# Designing a nanobody against a phosphopantetheine-binding protein

Our target was a phosphopantetheine-binding protein from Sphingobacterium sp. ML3W.

The target sequence: MPDPDEGLLGTGTEYVGARNAVESLLVLIWEEVLGRSGIGIHDNFFDLGGNSLKAMELSLLVRKKIDAKIDLRKLFLHADIESLAAEIDHALWFGKADNVKTDDENKTYISV

The starting nanobody: EVQLVESGGGLVQAGGSLRLSCVASGIQYKHLTPAWYRQPPGNERDWVATIMHTMIHPADSVKGRFTVSRDNAKNTLYLQMNSLEPEDTATYYCWDYKNGIWGQGTLVTVSS

Here is the predicted structure of the unmutated complex.
Amino acid sequence: MPDPDEGLLGTGTEYVGARNAVESLLVLIWEEVLGRSGIGIHDNFFDLGGNSLKAMELSLLVRKKIDAKIDLRKLFLHADIESLAAEIDHALWFGKADNVKTDDENKTYISV
Amino acid sequence: EVQLVESGGGLVQAGGSLRLSCVASGIQYKHLTPAWYRQPPGNERDWVATIMHTMIHPADSVKGRFTVSRDNAKNTLYLQMNSLEPEDTATYYCWDYKNGIWGQGTLVTVSS
């Protein structure tokens, strides 16, 4: 279970809305997974009520909706939309060049 | 080769409406993750709105006034702009996230 969202409303995390298409896509997916609105790109997924099961759902929706794979380990390390969007954009850019090498290795991952 | 061509720009008075189109060639829109951007005179390109399958996310500055739709049979993305303001004056571009490809833009001028 991730950290409780102690002081979530008072943590000093300032709302910053999506600034580009990738951040926008993630806001849409997070709203669906978390069942809430008003999500900013600096908000922490686990502070907003995320957990390991919802993180897995997030990963599946990202794959289904925008055809991108995310690394759940990176989500637990950088649990905000800004960081995740940067990793997704970077992975898709390089994935177009040599995407073959990640398929089987990622499928051998055991979920959390 | 993948190309995006915007059309529908023009001069419109404040409070008016305008519909932009973006036609894709070389690929079908079901394989794209498109968005609308705009570049106000003398400024950087700003994200305007995203569509992902059936989900639509407008930027906060155009929320409630702009919407996006897609017609896969015509291979066309639309931006419906209502309640236009002079601050909406810009060159509007469609962009494909997956391929990183821009259209050539269509100019929208909103006069007061």

All structures and binding effects here were computed rather than measured, so they may be mistaken.

## 1. T50W and W95L

We began with two replacements in the binder, numbering residues sequentially along each chain. T50W removed a CDR2 threonine that hydrogen-bonded to target Ser24 and lay against Leu25, while W95L removed a CDR3 tryptophan that rested on target Ala21.

Engineered into the starting design, the pair was predicted to loosen binding greatly. The variant had no reliable placement on the target. Crowding at position 50 or lost packing at 95 could have been responsible, and neither replacement was kept.

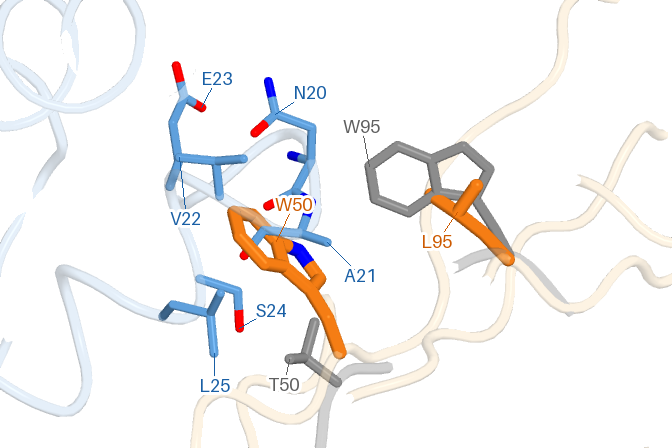
T50W and W95L laid onto the earlier pose near target Ala21, Ser24 and Leu25, with old side chains gray, new ones orange and target residues blue. Only one of the repeated predictions is pictured each time, with dashes for its possible hydrogen bonds; the description keeps to bonds found in a majority of the models.

## 2. T50I

Next came T50I alone, again replacing the binder threonine that met target Ser24 and Leu25.

The prediction classed this mutant as strongly affinity-reducing, and we kept Thr50. No dependable bound structure emerged. Isoleucine branches like threonine, but it is larger and has no hydroxyl, so it presumably could neither fit as well nor satisfy target Ser24.

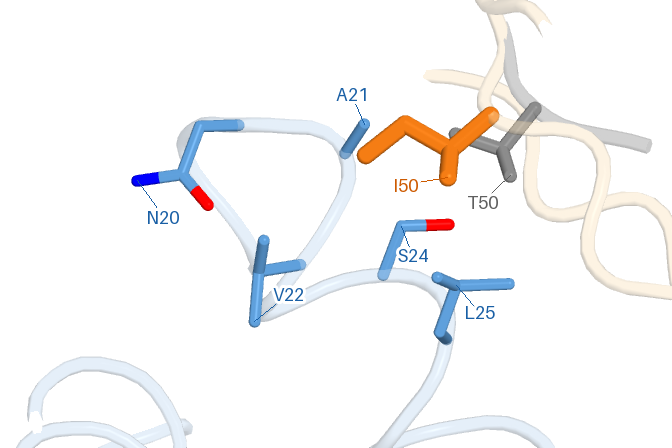
T50I laid onto the earlier pose beside target Ser24 and Leu25.

## 3. T50I and Y97S

This step paired T50I, facing target Ser24 and Leu25, with Y97S in CDR3. The binder's Tyr97 had leaned on target Val22 and Leu92.

The double variant was predicted to engage the target far less strongly than the starting design, which stayed in place. Its position on the target was uncertain. Serine offers little nonpolar surface, but T50I had already been costly alone, so we could not judge Y97S separately.

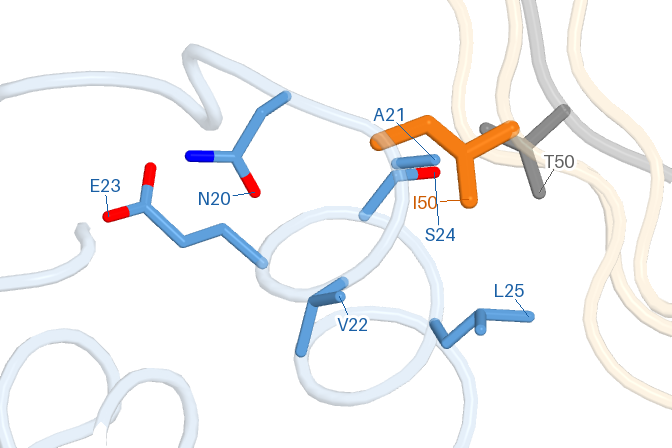
T50I in the double variant, overlaid on the earlier pose near target Ala21, Ser24 and Leu25.

## 4. M52D and Y97R

Here two charges went in together. M52D replaced a binder methionine touching target Leu25, Ile29 and Lys65, and Y97R replaced the tyrosine against target Val22 and Leu92.

Introduced into the starting design, they produced a loss in predicted binding and were dropped. We had no trustworthy new contacts to inspect. Both sites faced largely nonpolar surface, where stripping water from a charge was probably expensive.

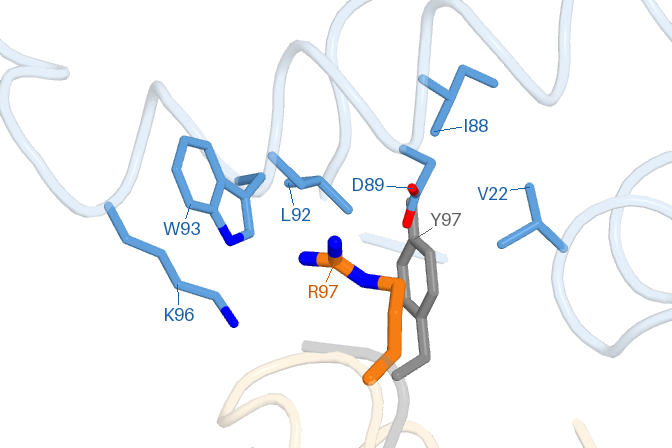
Y97R laid onto the earlier pose near target Val22, Asp89 and Leu92.

## 5. H57T and Y97A

The binder's His57 hydrogen-bonded to both the side chain and backbone of target Ser24, and also touched Val27 and Leu28. H57T replaced it, while Y97A removed the ring beside target Val22 and Leu92.

Built into the starting design, the pair loosened modelled binding, so we left it behind. The binder could not be placed with confidence. Both smaller side chains may have fallen short of the target, though their effects could not be separated.

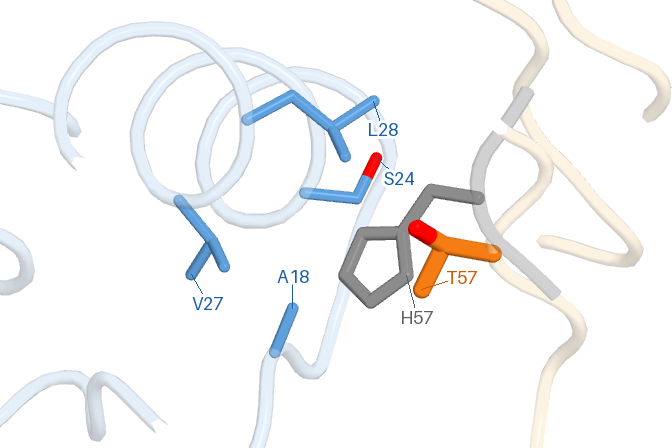
H57T with target Ser24, Val27 and Leu28.

## 6. N99F

We then moved along CDR3 to N99F. The binder's Asn99 had only grazed target Lys96.

This mutant was classified as affinity-enhancing in the prediction, and it became the best design so far. Phe99 also only grazed target Lys96. The new contacts appeared two residues away, where binder Tyr97 gained packing against target Leu25 and Ile66 and a hydrogen bond to the Ile66 backbone. The phenyl ring may therefore have acted indirectly, by shaping the loop.

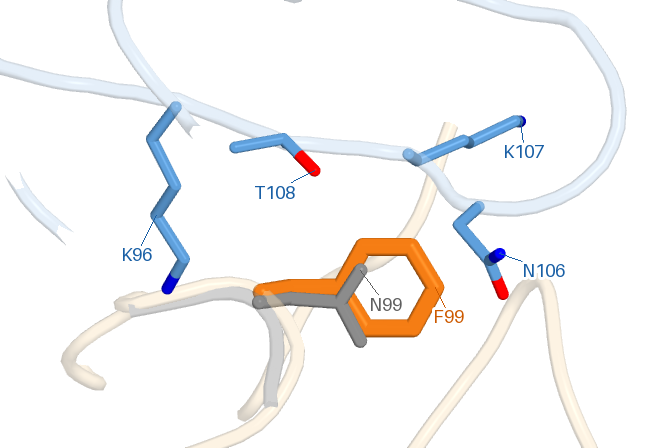
N99F near target Lys96 and Asn106, with the old binder laid onto the new pose.

## 7. G100Y

With Phe99 carried forward, G100Y replaced the neighbouring binder glycine, which brushed target Lys96.

The variant was predicted to engage the target less strongly than the best design so far, and Gly100 stayed. Tyr100 did pack against target Leu92 and Lys96, and binder Tyr97 reached target Ala21. But binder Tyr37 lost its hydrogen bond to that alanine's backbone, binder Trp95 lost its packing there, and binder His57 lost a hydrogen bond to target Ser24. Accommodating the ring apparently disturbed more valuable contacts than it added.

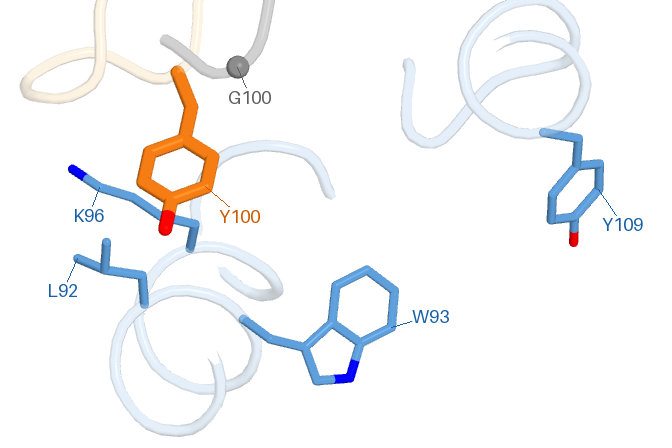
G100Y with target Leu92, Trp93 and Lys96.

## 8. T33P

Over in CDR1, T33P replaced a binder threonine that sat against target Leu25.

Introduced into the best design so far, it produced essentially no net change in computed binding and was not adopted. Pro33 made no lasting target contact. Meanwhile, binder Tyr97 lost its packing on target Val22 and gained a hydrogen bond to the target's Lys65 backbone, so gains and losses may have balanced.

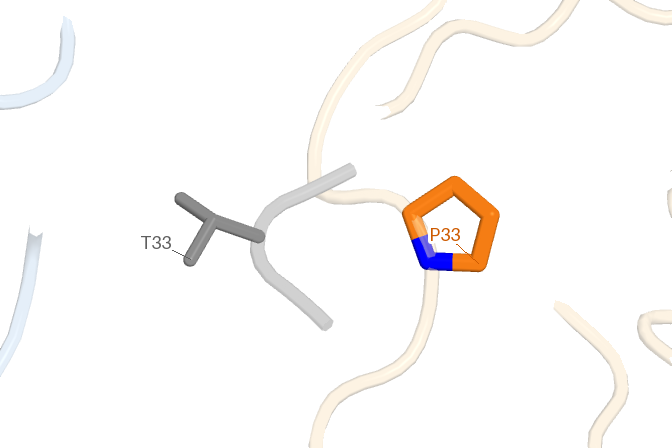
T33P, with the old binder laid onto the new pose.

## 9. M55W

M55W put a tryptophan in CDR2, where the binder's Met55 had rested on target Leu28.

Engineered into the best design so far, it was predicted to loosen binding, and we kept the methionine. Trp55 still met target Leu28, but binder Tyr97 lost contact with target Leu25. The rigid ring found no new partner and perhaps nudged the binder where a flexible side chain had not.

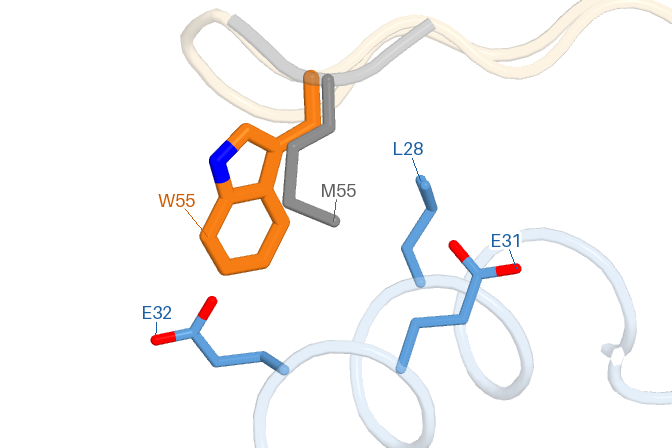
M55W with target Leu28, Glu31 and Glu32.

## 10. K98R and F99P

This step combined K98R with F99P. The binder's Lys98 had made a backbone hydrogen bond to target Lys96, which binder Phe99 touched lightly.

The predicted classification was affinity-reducing, and the pair was set aside. Arg98 packed against target Asp67 and formed a salt bridge with it. Pro99 had no steady partner, however, and binder Tyr97 lost its hydrogen bond to target Ile66. Proline restricts the backbone, so an altered loop may have outweighed the new charge pair.

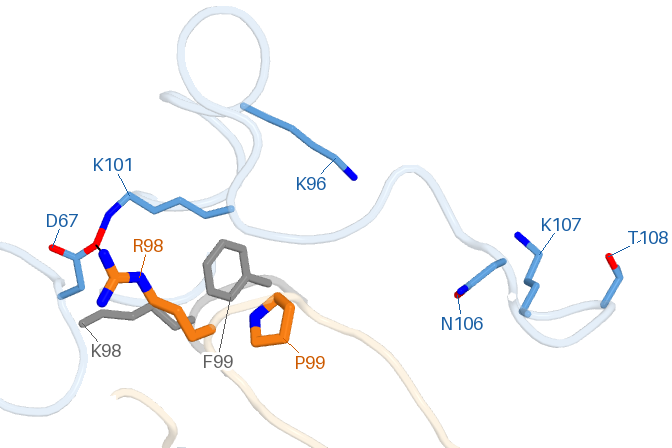
K98R and F99P with target Asp67 and Lys96.

## 11. Y97R and I101D

By now, binder Tyr97 touched target Val22, Leu25, Ile66, Ile88 and Leu92, with hydrogen bonds to Ile66 and Lys96. Y97R replaced it, together with I101D at a binder position without a regular target contact.

This variant was expected to engage the target far less strongly than the best design so far, and we dropped it. Arg97 formed a salt bridge with target Asp89 and still touched Leu92, while binder Asp101 found no partner. The binder shifted, and its Tyr37 and Trp95 lost their packing on target Ala21. One salt bridge probably could not repay so much lost nonpolar contact.

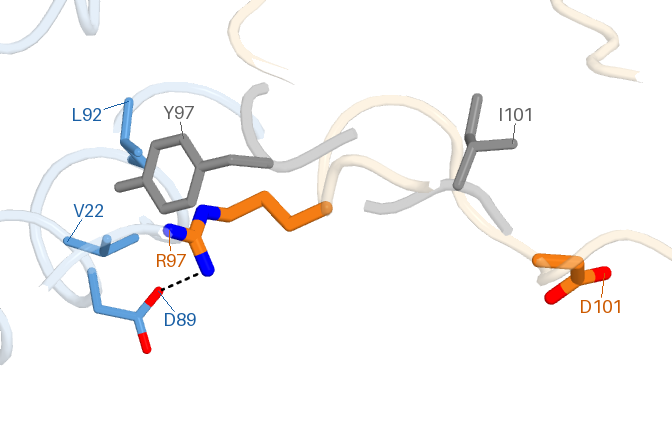
Y97R and I101D with target Val22, Asp89 and Leu92, the old binder laid onto the new pose.

## 12. T50N and M52V

Back in CDR2, T50N changed the binder's partner for target Ser24 and Leu25. M52V shortened a side chain that now spanned target Leu25, Leu28, Ile29 and Lys65.

Introduced into the best design so far, they produced a large loss in predicted binding, and neither was retained. No convincing complex emerged. Asparagine can form hydrogen bonds, but with a different geometry from threonine, and valine lacks methionine's reach. Either could have mattered.

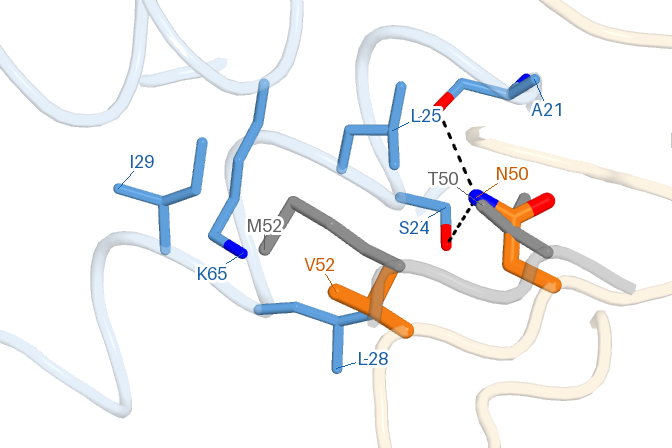
T50N and M52V with target Ser24, Leu25, Leu28, Ile29 and Lys65.

## 13. T50Y

T50Y offered a different hydroxyl-bearing side chain where binder Thr50 met target Ser24 and Leu25.

Built into the best design so far, it loosened modelled binding sharply and was discarded. The binding arrangement was unresolved. Tyrosine carries its hydroxyl at the far end of a ring, probably much too far out for this close approach to the target helix.

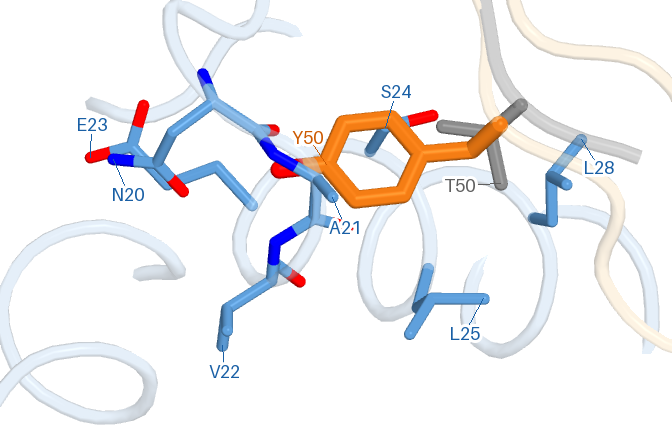
T50Y laid onto the earlier pose near target Ala21, Ser24 and Leu25.

## 14. F99R and G100A

F99R and G100A changed two adjacent binder residues, each of which had just skimmed target Lys96.

The computed verdict on this mutant was affinity-reducing, so Phe99 and Gly100 remained. Arg99 held no consistent contact, and Ala100 only brushed target Lys96 and Ile110. Those small differences did not explain the loss.

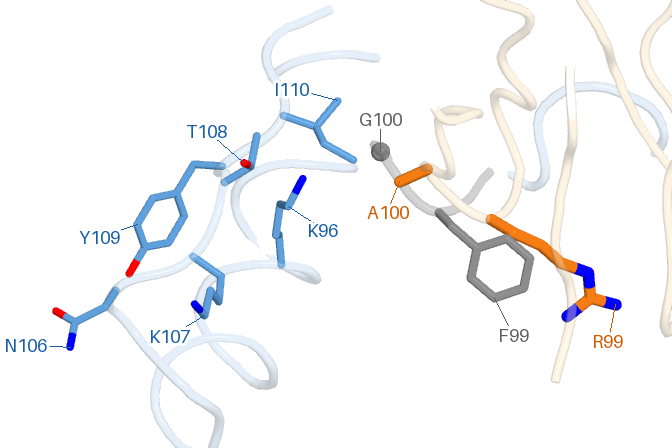
F99R and G100A with target Lys96, Tyr109 and Ile110.

## 15. T50V

T50V exchanged the hydroxyl of binder Thr50 for a methyl group, keeping nearly the same shape opposite target Ser24 and Leu25.

The variant was predicted to engage the target far less strongly than the best design so far, and Thr50 stayed. We obtained no reliable placement. Because size hardly changed, this was our clearest suggestion that the hydroxyl itself mattered, probably through its hydrogen bond to target Ser24.

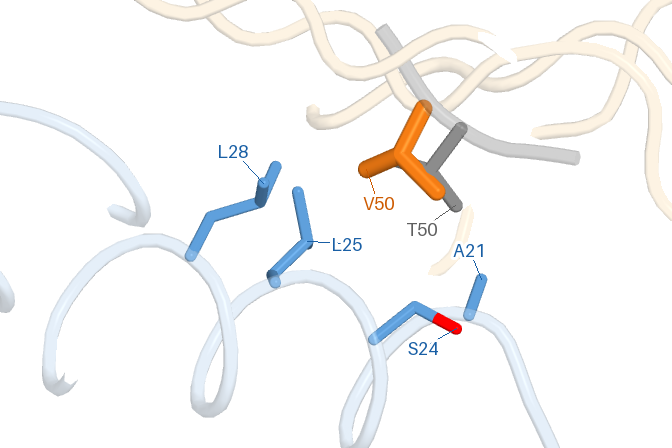
T50V with target Ala21, Ser24, Leu25 and Leu28.

## 16. F99L

F99L kept binder position 99 nonpolar but removed the aromatic ring that grazed target Lys96.

Introduced into the best design so far, it produced a loss in computed binding and was not kept. Leu99 made no stable target contact, although binder Lys98 gained a salt bridge with target Asp67. The contacts gave no clear reason for the loss, but being nonpolar seemed insufficient here.

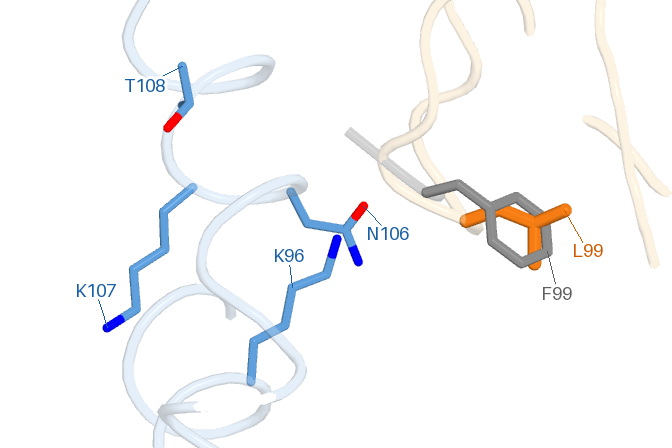
F99L with target Lys96, Asn106, Lys107 and Thr108.

## 17. F99Q

F99Q put a polar amide in place of the same binder phenylalanine, with its light touch on target Lys96.

Engineered into the best design so far, it was predicted to loosen binding greatly, and we kept Phe99. Gln99 had no persistent target contact. Losing so faint a touch could hardly explain the effect, which again suggested a role for the ring within the loop.

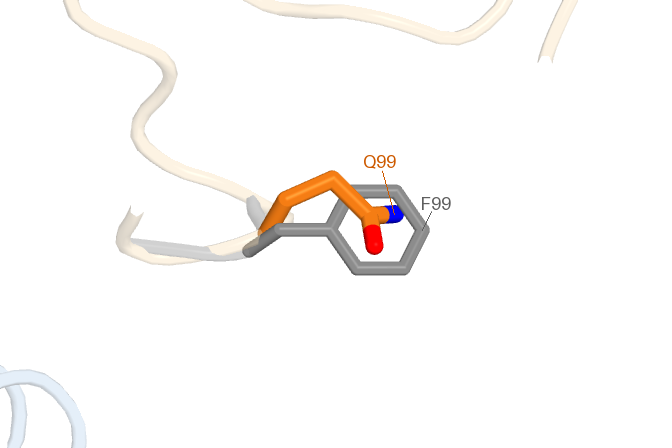
F99Q, with the old binder laid onto the new pose.

## 18. H53D and K98R

H53D replaced a binder histidine in CDR2 that only just reached target Lys65. With it came K98R, at the position that made a backbone hydrogen bond to target Lys96.

The prediction classed this mutant as affinity-enhancing, and it became the best design so far. Asp53 formed a salt bridge with target Lys65, while Arg98 only skimmed target Lys65 and Asp67. The new charge pair offered a plausible explanation, but neither replacement was tested alone.

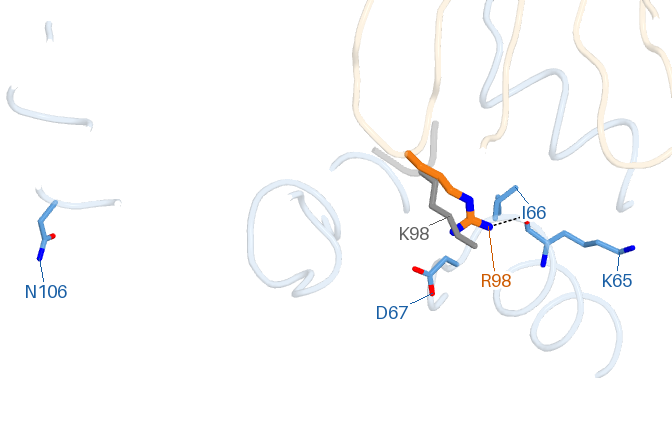
K98R with target Lys65, Ile66 and Asp67.

## 19. D53K and R98K

D53K reversed the binder charge that paired with target Lys65. R98K restored lysine where the arginine had lightly touched target Lys65 and Asp67.

This variant was predicted to engage the target far less strongly than the best design so far, and it was rejected. Neither new lysine kept a target contact. The salt bridge was gone, and binder Lys53 may also have repelled target Lys65, though we could not exclude a contribution from R98K.

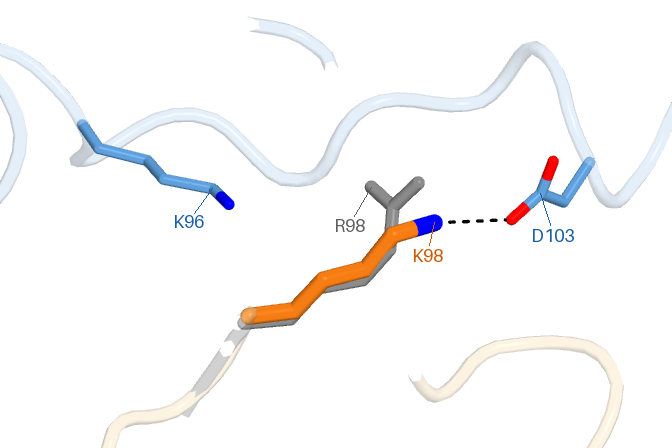
R98K near target Lys96 and Asp103, with the old binder laid onto the new pose.

## What this target wanted from a binder

The best design overall came from step 18 and carried H53D, K98R and N99F: EVQLVESGGGLVQAGGSLRLSCVASGIQYKHLTPAWYRQPPGNERDWVATIMDTMIHPADSVKGRFTVSRDNAKNTLYLQMNSLEPEDTATYYCWDYRFGIWGQGTLVTVSS

It was predicted to bind far better than the starting nanobody, with moderate confidence in the modelled interface.

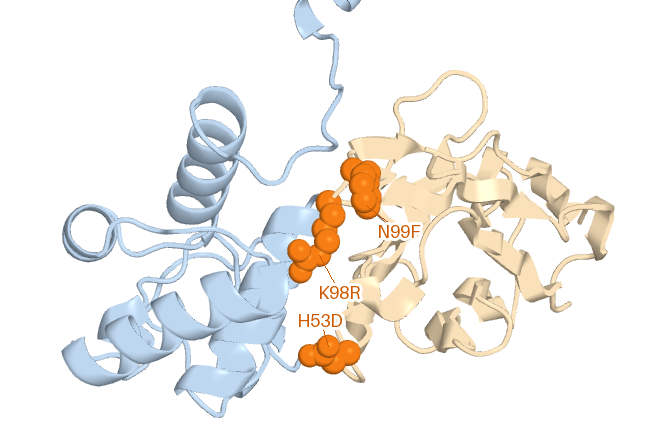
The whole final complex, with the target pale blue, the binder pale orange and the side chains from H53D, K98R and N99F as orange spheres.

So what did the predictions favor? First, they favored a close fit along the target helix beginning at Ala21. Binder Tyr37, Trp47 and Trp95 gathered around that alanine, while binder Thr50 and His57 hydrogen-bonded to target Ser24. Position 50 appeared to need both small size and a well-placed hydroxyl, since every variant that changed it fared far worse. Nearby, binder Asp60 hydrogen-bonded to target Tyr15.

Second, they favored uncharged side chains over the target's nonpolar surface. The binder's flexible Met52 and Met55 covered target Leu25, Leu28 and Ile29 between them, and its aromatic Tyr97 lay against target Val22, Ile66 and Leu92. Binder position 33 was more forgiving and tolerated proline.

Around that core, they favored phenylalanine at binder position 99 despite its scant contact, glycine at 100, and an aspartate at 53 facing target Lys65, accompanied by arginine at binder position 98. They went against variants that shrank or charged binder Tyr97, added bulk at 55 or 100, or put a positive charge at 53. A new salt bridge or extra packing was not enough in itself, and the favored designs added contacts while keeping the core around target Ala21 and Ser24 intact.